The starting design is an 82-residue helical minibinder set against a Holliday junction resolvase from Chloroflexota.

Target sequence: MFTKNSRNRYDKKDSLELGRRAEDAFARLAIQHGFKVTASSGKENIDEHIDYVIERDGKSHKVDVKSIKRKSRGDKELQDEFLWIELHSVRKNNQGWLYDGKADLIAFELKESFRIVERLELIKLVEKLLDFEAKVTSSKEALYKVYSRKDRYDLLTMIKSEDLVGIKYVDWEK

Starting binder: MELKEAIREVAERLFEGATISDEAYKRVAKKFPQYSQEQIEELFELAMMFLKAIKDMPQDDGSTTEDLIEEIVDYVLEELEQ

Structure prediction before any mutation:
Amino acid sequence: MFTKNSRNRYDKKDSLELGRRAEDAFARLAIQHGFKVTASSGKENIDEHIDYVIERDGKSHKVDVKSIKRKSRGDKELQDEFLWIELHSVRKNNQGWLYDGKADLIAFELKESFRIVERLELIKLVEKLLDFEAKVTSSKEALYKVYSRKDRYDLLTMIKSEDLVGIKYVDWEK
Amino acid sequence: MELKEAIREVAERLFEGATISDEAYKRVAKKFPQYSQEQIEELFELAMMFLKAIKDMPQDDGSTTEDLIEEIVDYVLEELEQ
């Protein structure tokens, strides 16, 4: 049951639940595609940004799973048109999952599928799309710009999920 | 009171470092010698769960790092009461 507040405020506990659901769904799909799935430790998750290692045919891949999200805190519904990209973590000396992460693959949850891309290819795409000199303080202006806030370490940007088709990707239907 | 302060120290060490290190554990243990190693490890594990929740979500609410630290304190206290 949602709160009586009609604005559907972001709740960190709800975010954790969304993340757990996405991770569980990804693991089930990976198993269906013939992979052996091993969960990372808590430290590997936080420090290296890895949720799973998946293995098939003697090859292993480290995967970071990104749940479906709202576009902004004020939005009532989840959406899969836009993707948030962490350029720097909330932690002072960590550049976040894109640059400092150790995942081979990023699996973005969309409404009906996961779109899986190589992290290093995603870095190239982001650097092609972004204007790193354009700093904004409103998340509504974050598309292809650097969203930053006073007294926070994290830096974010937004891209479109359709941008991912410009690099090698695989879609796994839910 | 003392537990709240210990959780806050854990959260501050997590936000301060690039990785979770033995030094961070040692600093908390030194400041709060009344807690066992297992108790301090539990505080870190619960705080890490909170960090996992926020690393993948934008937070366009004007919150500061200090605000996030206080949110971790509230989260960990609630988890320990269960």

Binder helix 3 supplies many of the contacts: Lys52 pairs with target Glu23 and Asp51, while Leu51 and Ile54 rest on target Arg91 and Val90, respectively. Helix 1 makes backbone hydrogen bonds to that same target loop, and helix 4 offers acidic side chains to target Lys12 and Lys13. All structures and outcomes here come from computation, not experiment.

Upon the edits Phe15Tyr, Asp56Asn and Asp60Ala, the complex is predicted to form far less readily. Tyr15 keeps the old contacts, but Asn56 trades a salt bridge with target Lys66 for a hydrogen bond to target Lys69. Ala60 leaves target Ser139 and holds target Tyr147 only through its backbone. The pose also shifts, so no single edit can be blamed. The starting design stays.

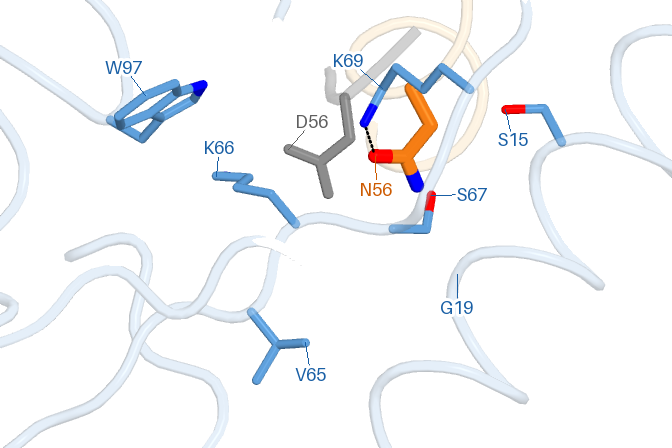
Asp56Asn, with the old side chain gray, the new one orange, and target residues including Lys66, Lys69 and Trp97 blue. Each close-up shows one of several predicted models, with close polar atoms joined by dashes; the description keeps to bonds found in a majority of the models.

When Phe50Tyr and Ile54Ser are introduced, the modelled complex is weaker. Tyr50 still lies against target Lys12, but the small, polar Ser54 loses isoleucine's packing with target Lys12 and Val90, and the binder shifts. The lost nonpolar contact is a plausible cause, and neither edit is kept.

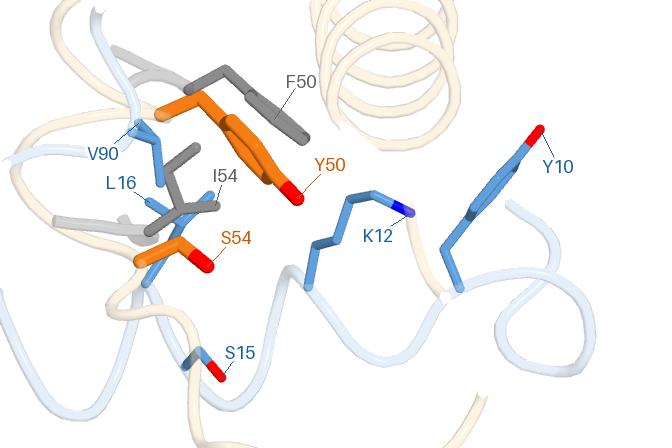
Phe50Tyr and Ile54Ser near target Lys12, Leu16 and Val90.

Our model estimates that Thr19Pro with Lys55Glu boosts binding. In helix 3, Lys55 sits beside another positive charge, target Lys66. Glu55 turns that pairing into a salt bridge, keeps the hydrogen bond to target His49 and meets target Trp97, although it lies near target Glu86. Pro19, in a loop, mostly withdraws from target Asp47. The charge reversal is the likelier explanation, but it is not isolated. Both edits carry forward.

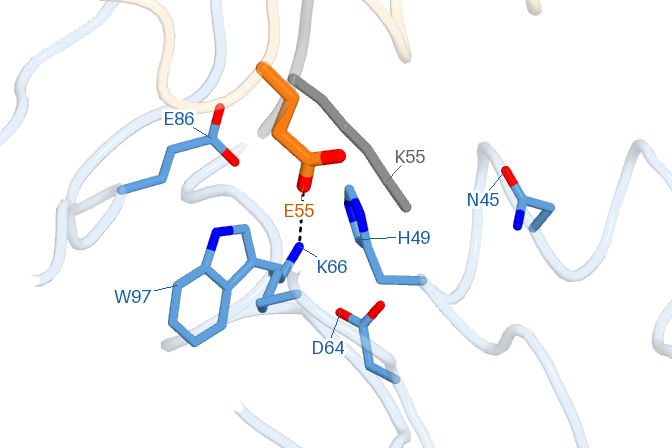
Lys55Glu among target His49, Lys66, Glu86 and Trp97.

The binder is altered by Ile54Leu and Asp60Asn, and its predicted grip loosens. Leu54 loses hold of target Lys12 and Val90, suggesting that shape matters here as well as hydrophobicity. In the loop after helix 3, Asn60 exchanges hydrogen bonds with target Ser139 and Tyr147 for backbone bonds to target Arg149 and Arg152. Both edits are dropped.

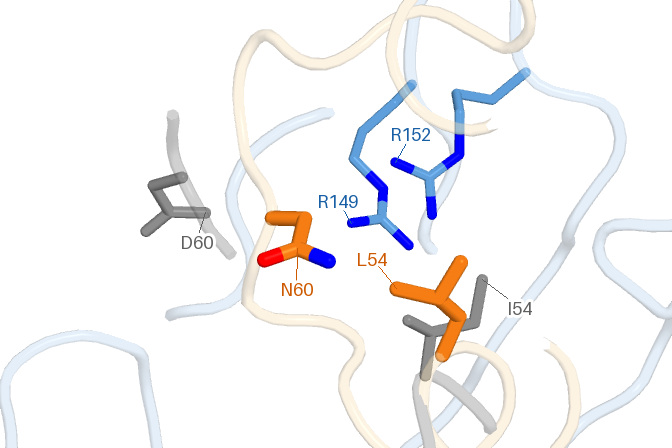
Asp60Asn and Ile54Leu with target Arg149 and Arg152, the old binder overlaid on the new pose.

With Leu14Gln and Asp56Trp, the complex is expected to form less readily. Gln14 preserves the backbone bond to target Arg91. In the best design so far, Asp56 bridges to target Lys66 and hydrogen-bonds to target Trp97 and the Glu86 backbone. Tryptophan instead leans on target Ser15 and Lys69, perhaps too bulky for the original site. Neither edit stays.

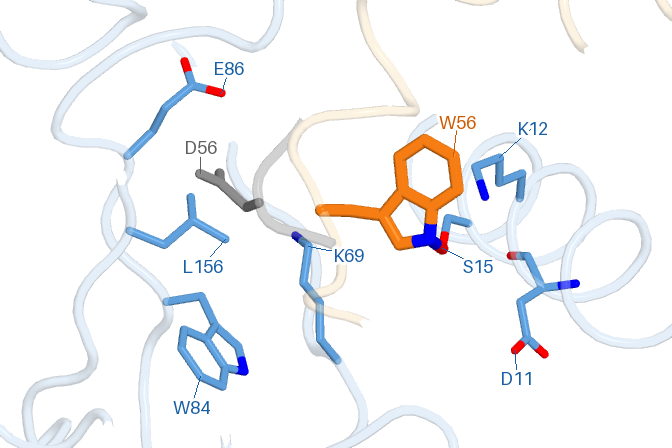
Asp56Trp with target Ser15, Lys69, Trp84 and Glu86.

When Phe50Trp and Ser63Asp are introduced, computed binding is about the same. The larger ring spreads from target Lys12 onto Arg9, Lys13 and Leu16, and loop residue Asp63 gains bonds to target Asn8 and Lys12. However, binder Asp56 loses its salt bridge, so gains and losses may cancel. The edits are not adopted.

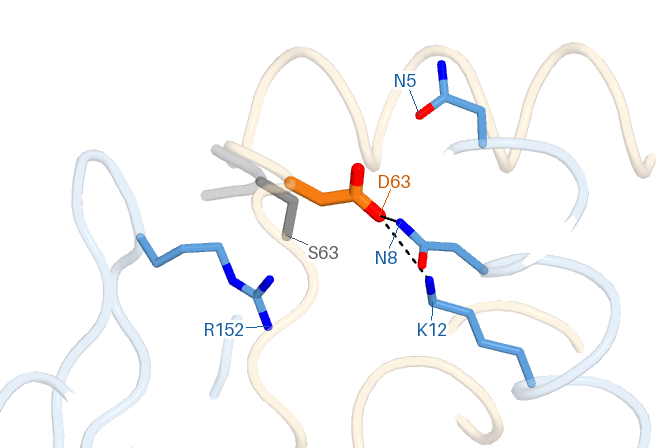
Ser63Asp beside target Asn8, Lys12 and Arg152.

Our model estimates that Asp56Ser with Asp60Met leaves binding essentially unchanged. Ser56 gives up the aspartate's network for a hydrogen bond to target Ser15, while Met60 moves from target Ser139 and Tyr147 to Lys12 and Arg149. The contacts do not explain why this costs so little, but neither aspartate seems indispensable. The best design so far stands.

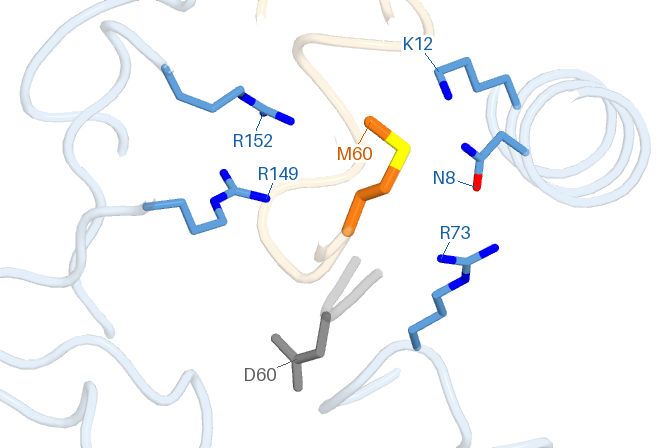
Asp60Met near target Lys12 and Arg149, the old binder overlaid on the new pose.

The binder receives Glu16Asp, Gly17Ala and Glu55Pro, and its modelled hold slackens. Asp16 and Ala17 make backbone bonds to target Asn93 and Arg91, respectively. Pro55 loses target His49, Lys66 and Trp97, touching only Glu86. Proline has no charge and lacks the backbone NH that helices use for hydrogen bonding; either could matter. All three edits are discarded.

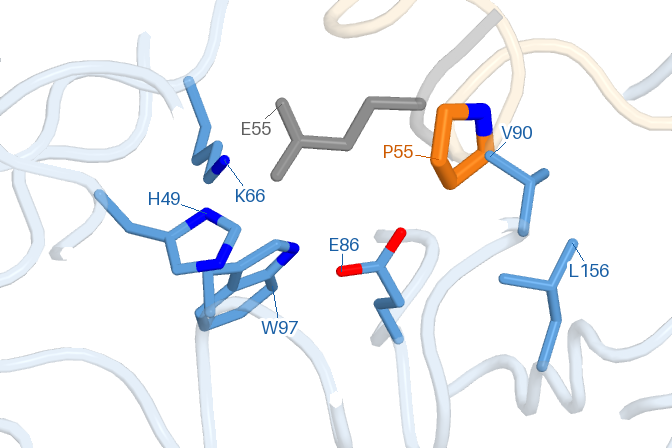
Glu55Pro with target His49, Lys66, Glu86 and Trp97.

Upon Leu51Val and Glu55Tyr, the complex is predicted to form much less readily. The shorter Val51 leaves target Arg91 and only grazes Val90. Tyr55 rests on target Glu86 and Val90 but cannot make the salt bridge to Lys66. Two helix 3 contacts go together, which may explain the size of the drop. The design is set aside.

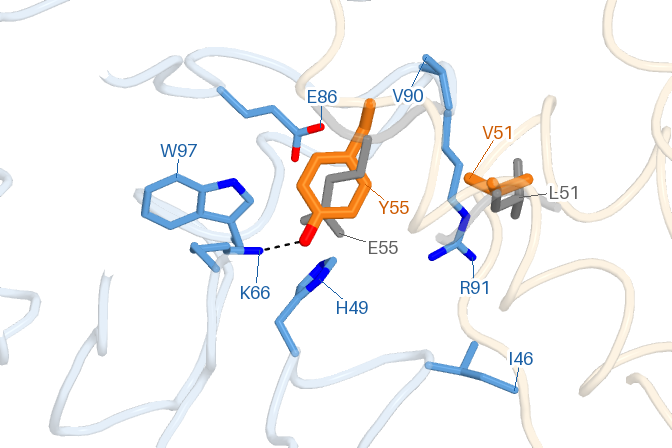
Glu55Tyr and Leu51Val near target Lys66, Glu86, Val90 and Arg91.

When Leu14Gln, Ala53Met and Asp61Glu are introduced, the computed complex is weaker. Met53 still touches target Lys12 and Leu16 but loses the backbone bond to target Ser15. Gln14 slips from target Arg91, and Glu61 swaps a salt bridge with target Arg73 for hydrogen bonds to target Ser139. The pose shifts, possibly to accommodate methionine. None of these edits is retained.

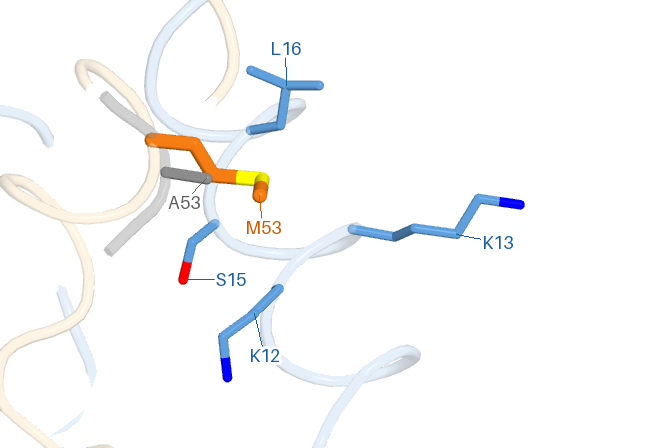
Ala53Met beside target Lys12, Ser15 and Leu16.

Our model estimates that Phe15Ile with Asp56Asn strengthens binding. In helix 1, Ile15 keeps the backbone bond to target Lys92 and moves its packing from target Val90 to Tyr153. Asn56 loses the salt bridge, but still bonds to target Trp97 and now meets Trp84. With binder Glu55 already pairing with target Lys66, a neutral amide may usefully avoid repulsion from target Glu86. Asp56Asn also appears in an earlier, much poorer design, so its companions and background probably matter. Both edits carry forward.

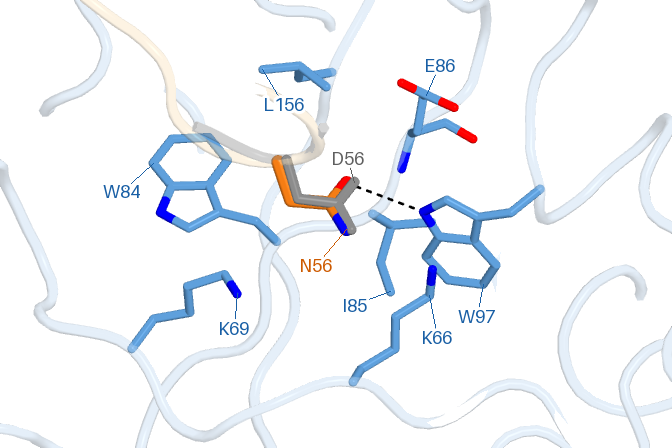
Asp56Asn among target Lys66, Trp84, Glu86 and Trp97.

The binder is altered by Glu55Leu and Gln82His, loosening its expected grip. Leu55 sits against target Glu86 and Val90, abandoning Lys66 and Trp97, while the terminal His82 makes no lasting contact. As with proline and tyrosine, the missing negative charge at binder position 55 is a likely cause. Both edits are rejected.

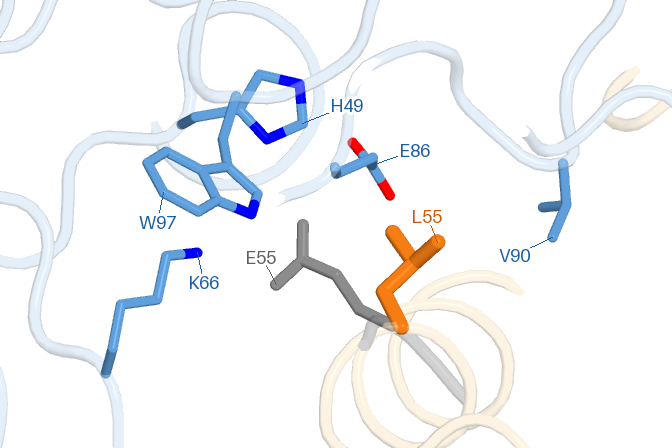
Glu55Leu with target Lys66, Glu86, Val90 and Trp97.

With Leu51Gln and Asp74Tyr, the complex is computed to form less readily. Gln51 keeps target Arg91 but exchanges target Val90 for Ile46, and Tyr74 in helix 4 merely brushes the target's N-terminal region. A polar amide may suit the Val90 patch less well than leucine does. The best design so far is unchanged.

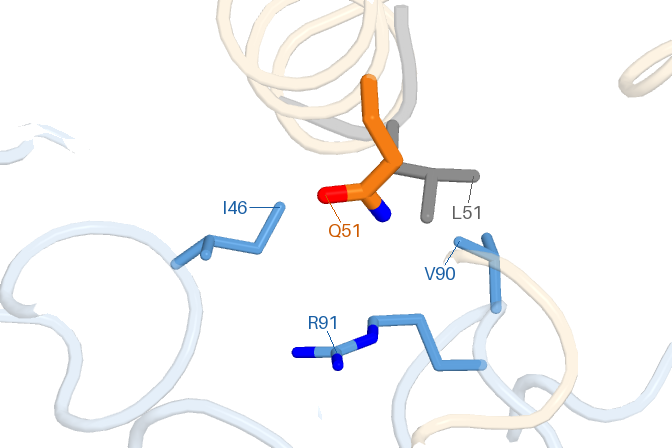
Leu51Gln near target Ile46, Val90 and Arg91.

When Lys52Met and Asp74Trp are introduced, the predicted complex is weaker. Methionine resembles lysine in length but is uncharged: salt bridges to target Glu23 and Asp51 and a hydrogen bond to Asn45 give way to packing against target Ile46. Trp74 reaches target Arg9, and the pose shifts. The new packing apparently cannot replace the charge pairs, and neither edit is kept.

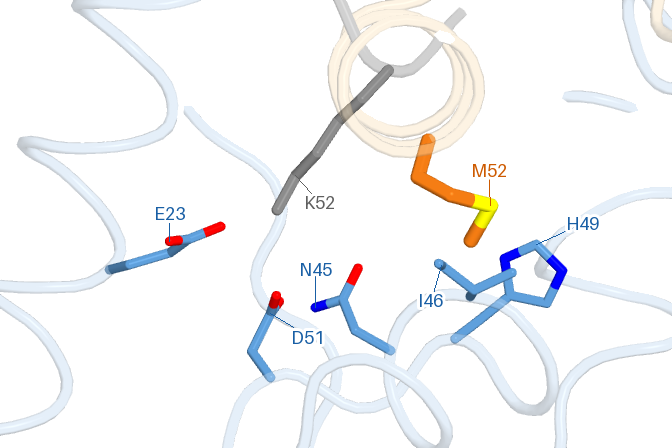
Lys52Met with target Glu23, Asn45, Ile46 and Asp51.

Our model estimates that Glu16Tyr, Pro58Thr and Gly62Asp together boost binding. Tyr16 gives up a salt bridge with target Lys92, but lies on target Tyr153 and bonds through its backbone to target Asn93. Thr58 leaves proline's site around target Trp84 and Tyr147 for Arg70 and Ser72. Where glycine has no stable contact, Asp62 touches target Lys4, hydrogen-bonds to Asn8 and pairs with Arg73. The pose shifts, and removing proline may let this acidic loop settle among the target's basic residues, though no edit is tested alone. All three are kept.

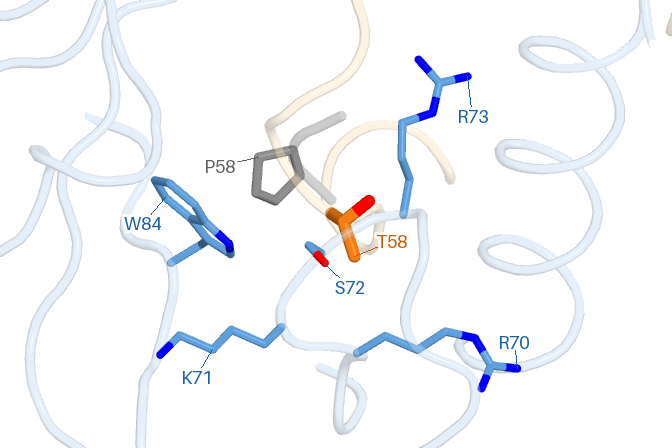
Pro58Thr near target Arg70, Ser72 and Trp84, the old binder overlaid on the new pose.

The best design overall carries Phe15Ile, Glu16Tyr, Thr19Pro, Lys55Glu, Asp56Asn, Pro58Thr and Gly62Asp. It is predicted to bind far better than the start, with a confidently modelled interface.

Final binder: MELKEAIREVAERLIYGAPISDEAYKRVAKKFPQYSQEQIEELFELAMMFLKAIENMTQDDDSTTEDLIEEIVDYVLEELEQ

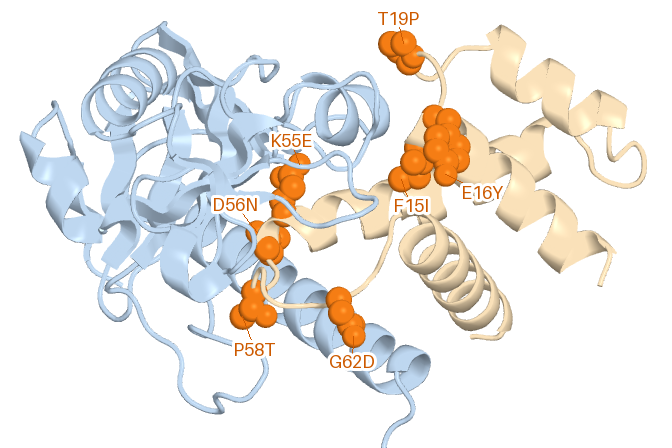
The whole final complex, with the target pale blue, the binder pale orange and the side chains that differ from the start as orange spheres.

Against this target, the predictions favor a helix 3 that matches local charges: positive Lys52 for target Glu23 and Asp51, and negative Glu55 for target Lys66. Alongside them, nonpolar Leu51 and Ile54 cover target Arg91 and Val90, while binder residues 14 to 17 hold target Arg91 to Asn93 through backbone hydrogen bonds. The favored loop and helix 4 are acidic, with Asp61, Asp62, Asp67, Glu71, Asp74 and Glu78 all meeting target lysines or arginines. Binder positions 56 and 60 can tolerate neutral residues in some combinations. Although the evidence comes from combined edits, the predictions argue against removing the binder's charges at 52 or 55, reshaping 51 or 54 or making them polar, and adding bulk at 53 or 56.